Scientist: The target is a bacterial toxin, with this sequence: MDFVEARALWLDEKRLVVPLETTSEERYIMIAQLRGKCWSAVYTYRNDRLRIISVRRSRDKERHRYEDDKR

The starting nanobody is: EVQLVESGGGLVKPGGSLRLSCAASGFTISTGINFWFRQAPGKEREFVSAIFSDGETYYADSVKGRFTISRDNAKNSLYLQMNSLRAEDTAVYYCVTDVRIDGRDGRYWGQGTLVTVSS

This is the structural model for those sequences.
Amino acid sequence: MDFVEARALWLDEKRLVVPLETTSEERYIMIAQLRGKCWSAVYTYRNDRLRIISVRRSRDKERHRYEDDKR
Amino acid sequence: EVQLVESGGGLVKPGGSLRLSCAASGFTISTGINFWFRQAPGKEREFVSAIFSDGETYYADSVKGRFTISRDNAKNSLYLQMNSLRAEDTAVYYCVTDVRIDGRDGRYWGQGTLVTVSS
Repeated sequence: MDFVEARALWLDEKRLVVPLETTSEERYIMIAQLRGKCWSAVYTYRNDRLRIISVRRSRDKERHRYEDDKR
Repeated sequence: EVQLVESGGGLVKPGGSLRLSCAASGFTISTGINFWFRQAPGKEREFVSAIFSDGETYYADSVKGRFTISRDNAKNSLYLQMNSLRAEDTAVYYCVTDVRIDGRDGRYWGQGTLVTVSS
């Protein structure tokens, strides 16, 4: 997935965000659906602006977390 | 305390226009990703429009060309201009923001404002 297209993942009302405990920079993984597929995006904030670090198809455990989230 | 308060909903005839407003408090609206979502009676909530902190905008296909999202940073407010309204636009409209507060990223929702499009 192109990083330009990755912003569309934020449009998912049911997206799931999990903070990642990393070193000096706080990071998050977002699990969301786009066009019937489940994607995992790692992102952070730099200078108070969203910065997408990576985007890939969700792993089975991540997809199951998304599907099991009852919101 | 983060608060989002919508206003501007009401009854309007098909083809009419409305402007929704959302006043933000407890954070600076331009630091977040700002959304309008809506929920029609008996349906799930759906995405309407978004504006990112850099000003990039997104629209659901069903509203493109008719709705315009904007932000006024001086008033700490988000807007949705709705033109050429149709009966299927009838819904409760929610102002929503994804923003980092006190080191935590979160999604915050307003209470909603009702828009009814009817003859």

Colleague: The structures are computed rather than measured, so every effect on binding is a prediction.

Scientist: Is the nanobody predicted to be a worse binder after D105→N and G106→N?

Colleague: Yes, it is predicted to be far worse. Binder D105 lies against target Y28 and Y45 and hydrogen-bonds to Y43 and Y45, while binder G106 only grazes target R15. The variant has no reliable modelled placement. Neutral asparagine may accept those hydrogen bonds less well, or the CDR3 loop may need a small residue at 106. The starting design remains the baseline.

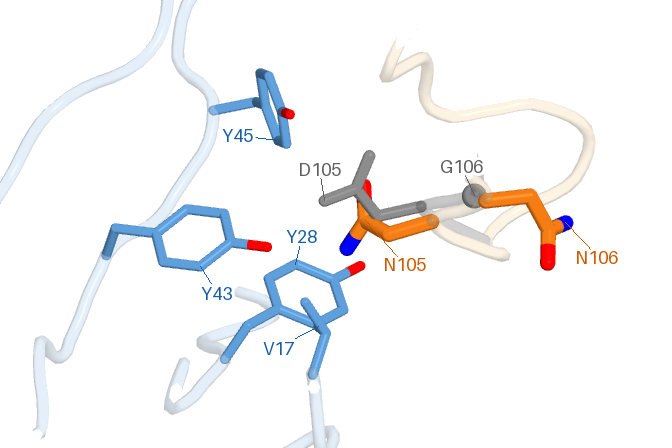
D105→N and G106→N near target Y28, Y43 and Y45, with old side chains gray, new ones orange and target residues blue. These views use one predicted model apiece and draw its polar contacts as dashes; only those that persist from model to model count as bonds in the text.

Scientist: Suppose we introduce V99→I and G106→S. What happens to binding?

Colleague: Predicted binding increases, and both replacements enter the baseline. Binder position 99 has no lasting target contact with either side chain, and serine at 106 grazes target R15 just as glycine does. Elsewhere, binder T31 comes to rest against target D48. A subtle adjustment of the loops is possible, but contacts at the replaced positions don't explain the gain.

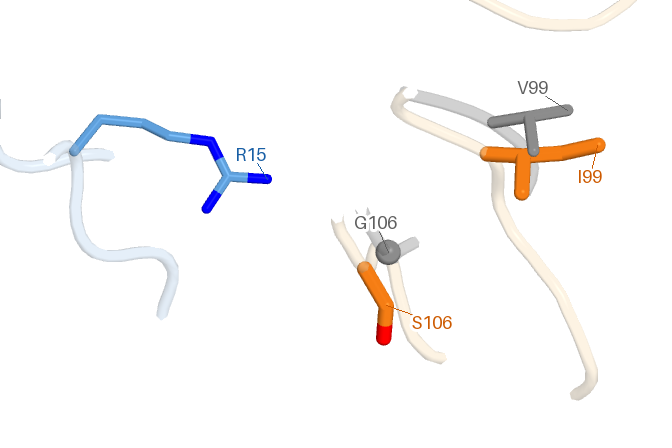
V99→I and G106→S, shown with target R15.

Scientist: Would one anticipate lower predicted binding than the baseline with R100→V and S106→G?

Colleague: No, better binding is predicted, and this becomes the baseline. In CDR3, R100 lies against target Y45 and forms a salt bridge with target D48. Valine gives up the bridge but touches both Y28 and Y45, which suggests that a compact nonpolar group suits these aromatic rings. The restored binder G106 still grazes target R15, and its share of the gain can't be separated out.

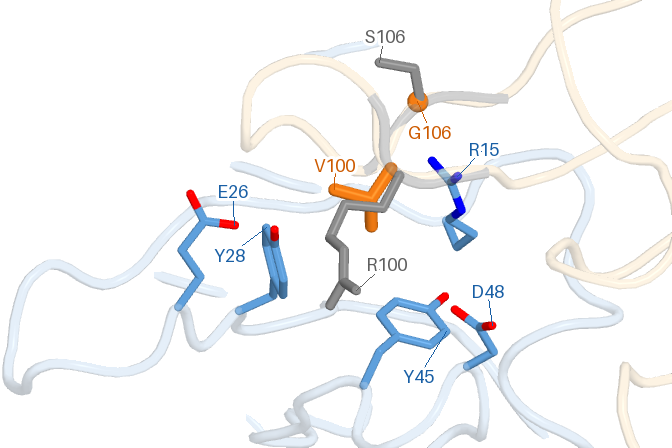
R100→V and S106→G with target R15, E26, Y28, Y45 and D48.

Scientist: Can you tell me how binding shifts, if at all, with Y58→R?

Colleague: It shifts upward in the prediction. This CDR2 tyrosine rests against target R7, whereas arginine hydrogen-bonds to the backbone of target V4 and lies against L11, both helical residues. Its long side chain probably helps by combining a nonpolar stem with a hydrogen-bonding tip. As the only replacement, it earns the credit, and R58 joins I99 and V100 in the baseline.

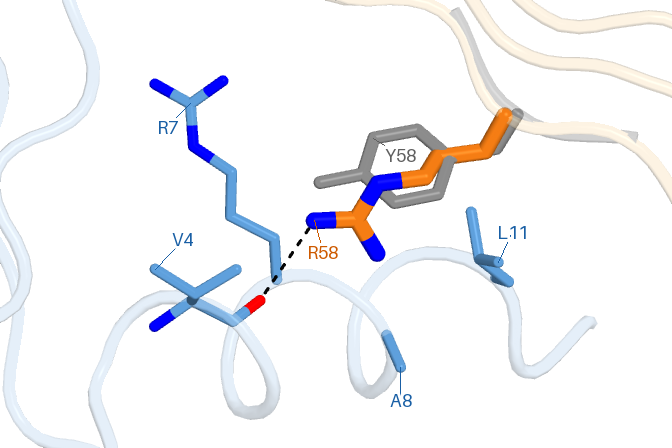
Y58→R beside target V4, R7, A8 and L11.

Scientist: Are F35→V and F52→I predicted to make a worse binder than the baseline?

Colleague: Yes, the variant is predicted to bind far worse. F35 in CDR1 contacts target W10, and F52 in CDR2 sits against target R7, W10 and L50. The variant can't be placed with confidence. Smaller, branched side chains probably fail to cover the tryptophan as the rings do, though either replacement could dominate. Both phenylalanines stay.

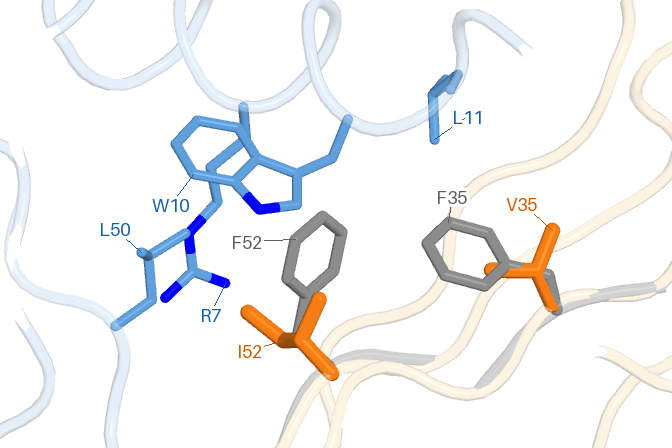
F35→V and F52→I laid onto the baseline pose, near target R7, W10, L11 and L50.

Scientist: What happens to binding if R58→Y and V100→R go in together?

Colleague: Predicted binding decreases sharply, so the baseline holds. Binder Y58 keeps contact with target L11 but lacks the bond to the V4 backbone. Binder R100 keeps target Y45 and gains a salt bridge with E26, but leaves Y28. Elsewhere, binder F52 loses target W10, and binder S53 loses a hydrogen bond to the backbone of target D48. The new salt bridge apparently can't compensate.

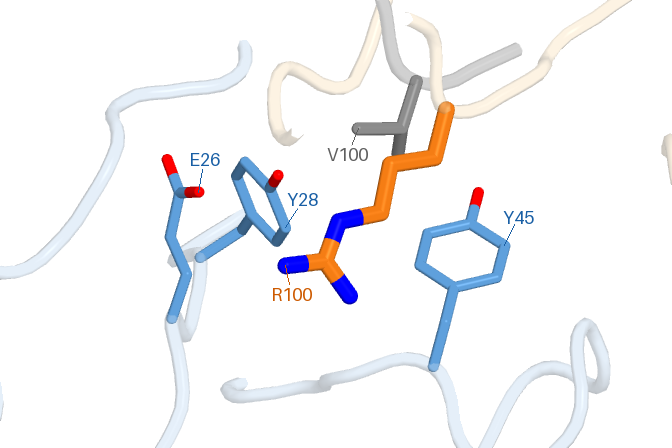
V100→R beside target E26, Y28 and Y45.

Scientist: Is the variant with I99→V and R104→L expected to bind less well?

Colleague: No, comparable binding is expected. Neither residue at binder position 99 engages the target steadily. Further along CDR3, R104 only brushes target Y28, and leucine brushes P19 and Y28. Such marginal contact may be why losing the charge seems to matter little. Neither replacement is carried forward.

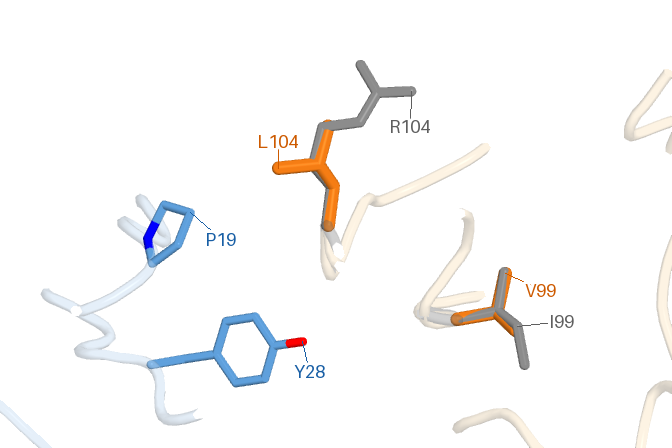
I99→V and R104→L, shown with target P19 and Y28.

Scientist: How does binding shift, if at all, with E56→D and R58→S?

Colleague: It shifts far downward in the prediction. In the baseline's CDR2, E56 forms a salt bridge with target R7, and R58 reaches target V4 and L11. No dependable arrangement emerges for the variant. Aspartate keeps the charge and serine can still hydrogen-bond, but both are shorter than the residues they replace, so lost reach is a plausible cause. The baseline stands.

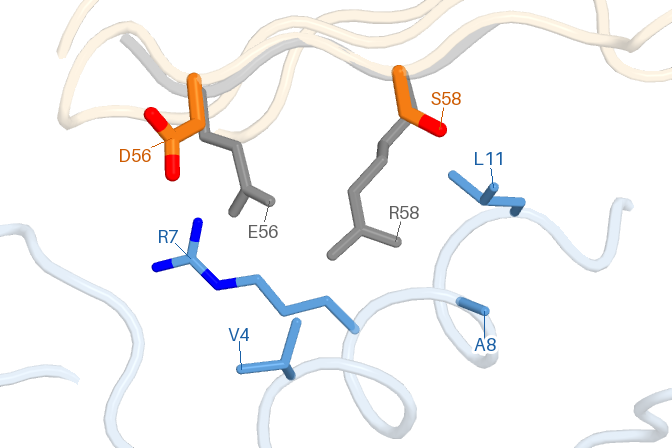
E56→D and R58→S laid onto the baseline pose, near target V4, R7, A8 and L11.

Scientist: Is the nanobody predicted to be a worse binder after I33→L and A50→P?

Colleague: Yes, its predicted binding is far worse, and the pair is dropped. I33 in CDR1 nestles against target W10 and Y45, while A50 in CDR2 hardly reaches target L11. The variant's position on the target is uncertain. Leucine's different branching might fit the rings poorly, or proline, which restricts the backbone and lacks an amide hydrogen, might distort CDR2.

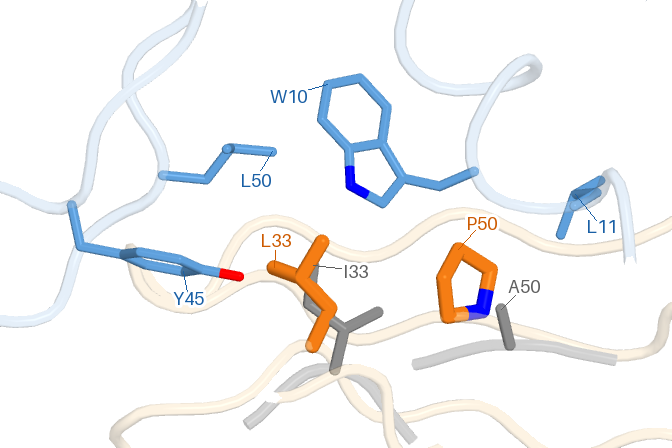
I33→L and A50→P with target W10, L11, Y45 and L50.

Scientist: Say we introduce R58→Y and R104→I. What happens to binding?

Colleague: Predicted binding decreases, and the baseline keeps both arginines. Binder Y58 settles against target R7, giving up arginine's hydrogen bond to the V4 backbone and its contact with L11. Binder position 104 only skims target Y28 with either side chain. That points to position 58 as the likelier cause, though the trial doesn't separate the two.

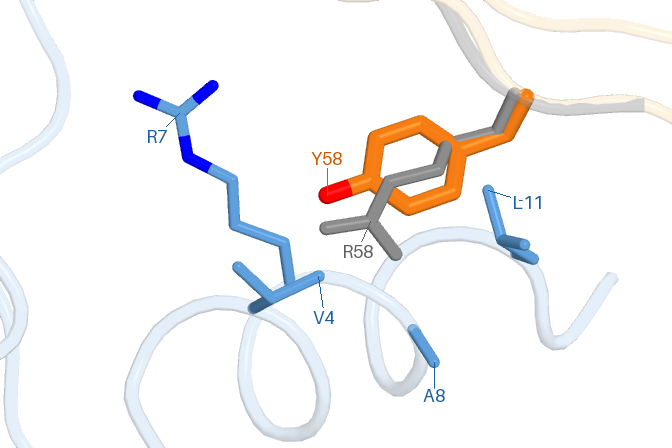
R58→Y beside target V4, R7, A8 and L11.

Scientist: Would the variant with F52→W and D54→W be expected to bind less well than the baseline?

Colleague: Yes, it is expected to bind far less well, and it is not kept. Binder F52 fits against target R7, W10 and L50, while binder D54 forms a salt bridge with R7 and touches target R49. The variant has no reliable placement. The larger tryptophans may crowd this site as well as removing the salt bridge.

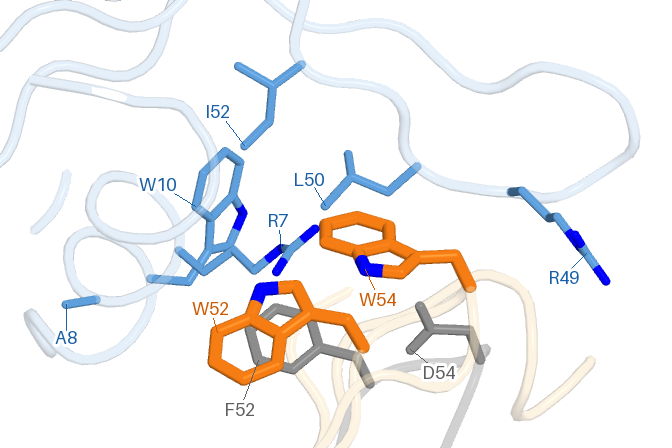
F52→W and D54→W with target R7, W10, R49 and L50.

Scientist: Could you tell me how binding shifts, if at all, with I29→V?

Colleague: Predicted binding doesn't shift appreciably. This CDR1 position makes no persistent contact with the target as either isoleucine or valine, so trimming a carbon presumably leaves the interface undisturbed. The baseline keeps I29.

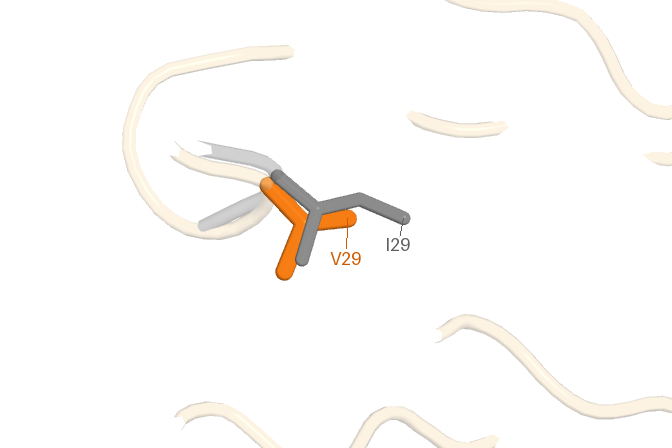
I29→V, with no target residue close enough to be drawn.

Scientist: Is it predicted to be a worse binder after D54→Y and R104→M?

Colleague: Yes, it is predicted to bind much worse, and neither replacement is kept. D54 in CDR2 forms a salt bridge with target R7 and lies against target R49, whereas binder R104 merely skims target Y28. The variant has no trustworthy pose. I suspect the exchange of a small acid for a bulky neutral ring beside the target's arginines, although this trial doesn't isolate it.

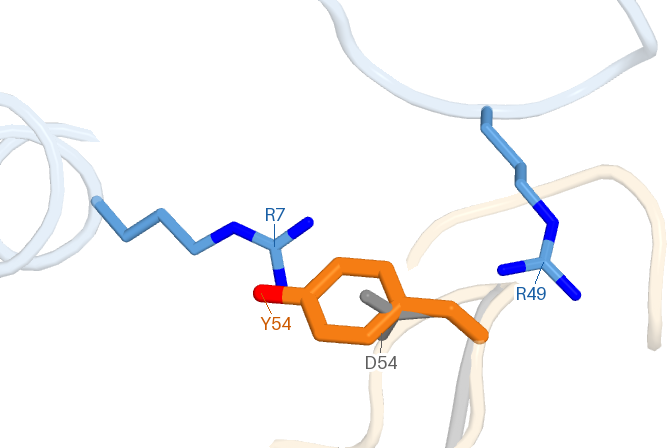
D54→Y laid onto the baseline pose, near target R7 and R49.

Scientist: What happens to binding with F52→V and D98→S?

Colleague: Predicted binding decreases steeply, leaving the baseline unchanged. Valine lacks the ring that binder F52 sets against target R7, W10 and L50, and serine can't reproduce the salt bridge from CDR3's D98 to target R15. With no credible pose for the variant, either loss could be responsible.

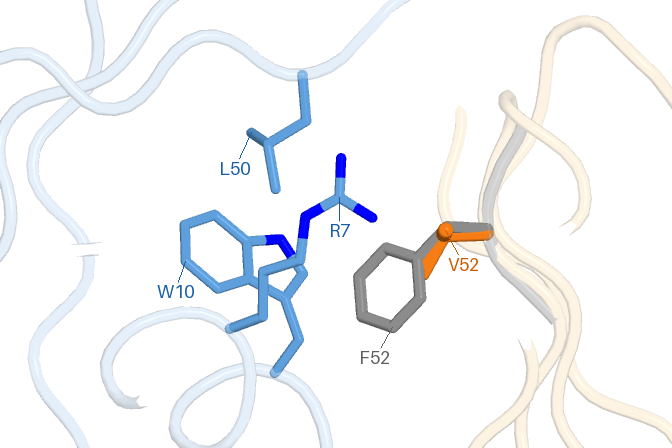
F52→V laid onto the baseline pose, near target R7, W10 and L50.

Scientist: Is the variant with D98→Y and R107→L expected to bind less well?

Colleague: Yes, far weaker binding is expected, so both are set aside. Binder D98 pairs with target R15. Binder R107, also in CDR3, lies against R15 despite their like charges and hydrogen-bonds to the backbone of target W10, D12 and E13. The new contacts are uncertain, but tyrosine lacks the negative charge and leucine's side chain can't donate hydrogen bonds, so this polar network probably unravels.

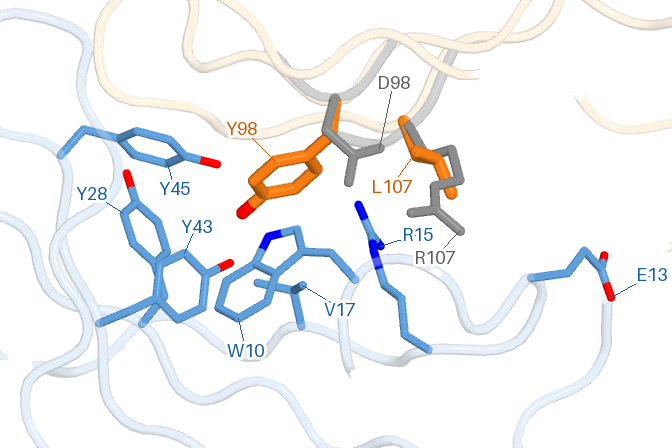
D98→Y and R107→L laid onto the baseline pose, near target W10, E13 and R15.

Scientist: How does binding shift, if at all, with G103→A and R107→Q?

Colleague: Predicted binding shifts far downward, and the baseline stays. The backbone of binder G103 hydrogen-bonds to target Y28, and binder R107 holds the target backbone around D12. The variant finds no convincing placement. Alanine might disfavor a loop shape that glycine allows, while glutamine is shorter than arginine and has fewer hydrogen-bond donors.

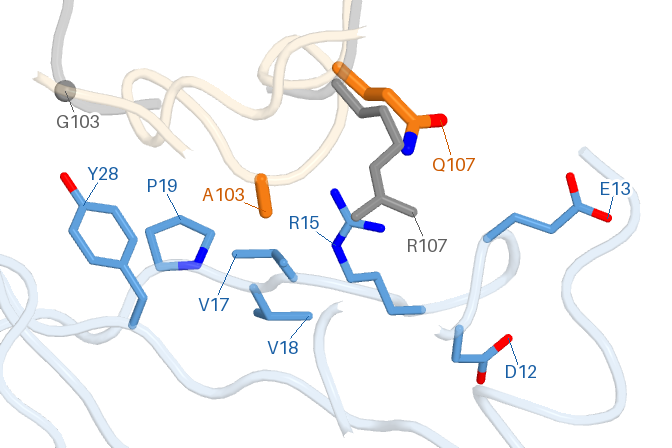
G103→A and R107→Q with target D12, E13, R15 and Y28.

Scientist: Is it predicted to be a worse binder than the baseline after D54→W and R107→K?

Colleague: Yes, it is predicted to bind far worse, and neither replacement carries forward. Tryptophan removes the acid that pairs with target R7. Lysine keeps the positive charge but lacks arginine's broad, flat tip, which bonds to the target backbone. The variant's pose is unresolved, and because both positions change, we can't say whether lysine alone would be tolerated.

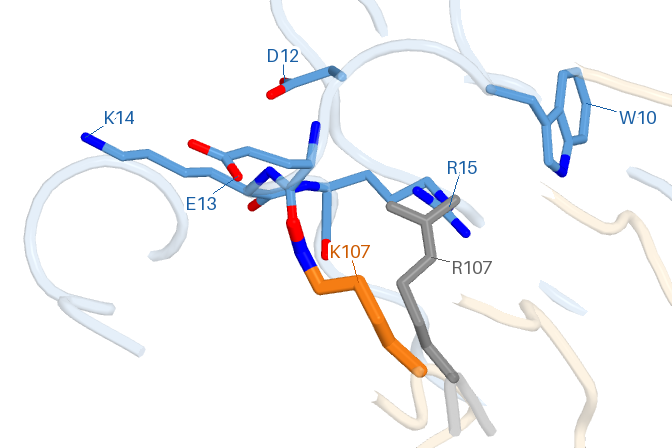
R107→K beside target W10, D12, E13, K14 and R15.

Scientist: Suppose we introduce T31→I and R58→Y. What happens to binding?

Colleague: Predicted binding decreases, so the baseline is retained. In CDR1, either residue at 31 rests against target D48. Binder Y58 contacts target R7 and L11 but gives up the hydrogen bond to the V4 backbone. That loss fits the other trials with tyrosine here, though isoleucine may also contribute.

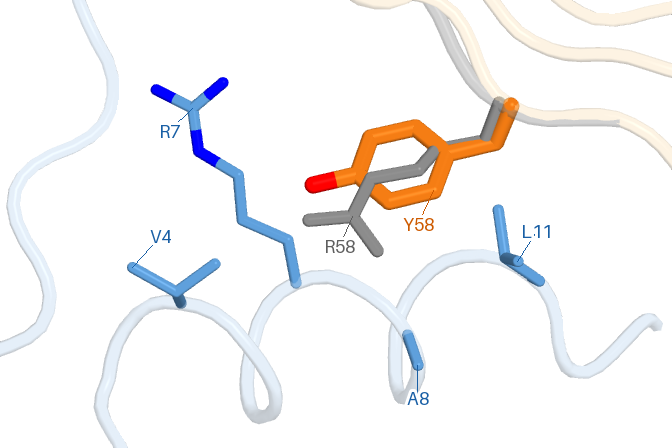
R58→Y beside target V4, R7, A8 and L11.

Scientist: Which design comes out best overall?

Colleague: The one carrying Y58→R, V99→I and R100→V. It is predicted to bind far better than the start, with moderate confidence in its interface. Its sequence is: EVQLVESGGGLVKPGGSLRLSCAASGFTISTGINFWFRQAPGKEREFVSAIFSDGETRYADSVKGRFTISRDNAKNSLYLQMNSLRAEDTAVYYCVTDIVIDGRDGRYWGQGTLVTVSS

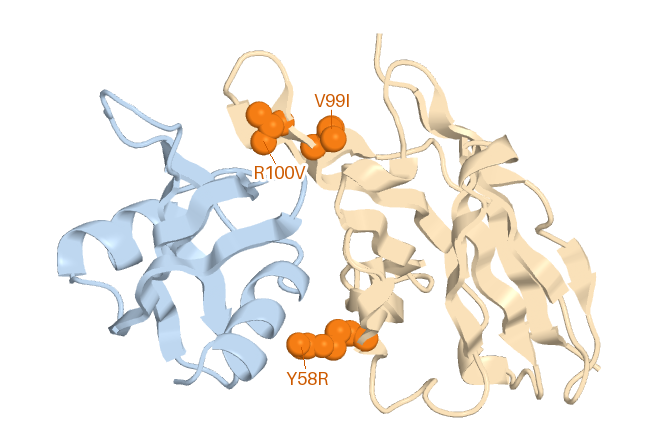
The final complex, with the target pale blue, the binder pale orange and side chains that differ from the start as orange spheres.

Scientist: What does this target want from a binder?

Colleague: With positions numbered sequentially along each chain, the predictions favor arginine at binder position 58, reaching target V4 and L11, and that is the best-isolated preference. The other preferences come from paired replacements. Around target W10, the favored binder residues are nonpolar I33 and aromatic F35 and F52. Binder acids D54 and E56 meet target R7, and binder D98 meets R15. The target's tyrosines suit a compact V100, a flexible G103 and a hydrogen-bonding D105 in the binder, while binder R107 engages the target backbone.

Binder positions 29, 99 and 104 appear more tolerant. The predictions argue against shrinking the aromatic contacts, adding bulk at 52 and 54, removing the acids, putting proline at 50, or giving up the arginines that bond to the target's backbone.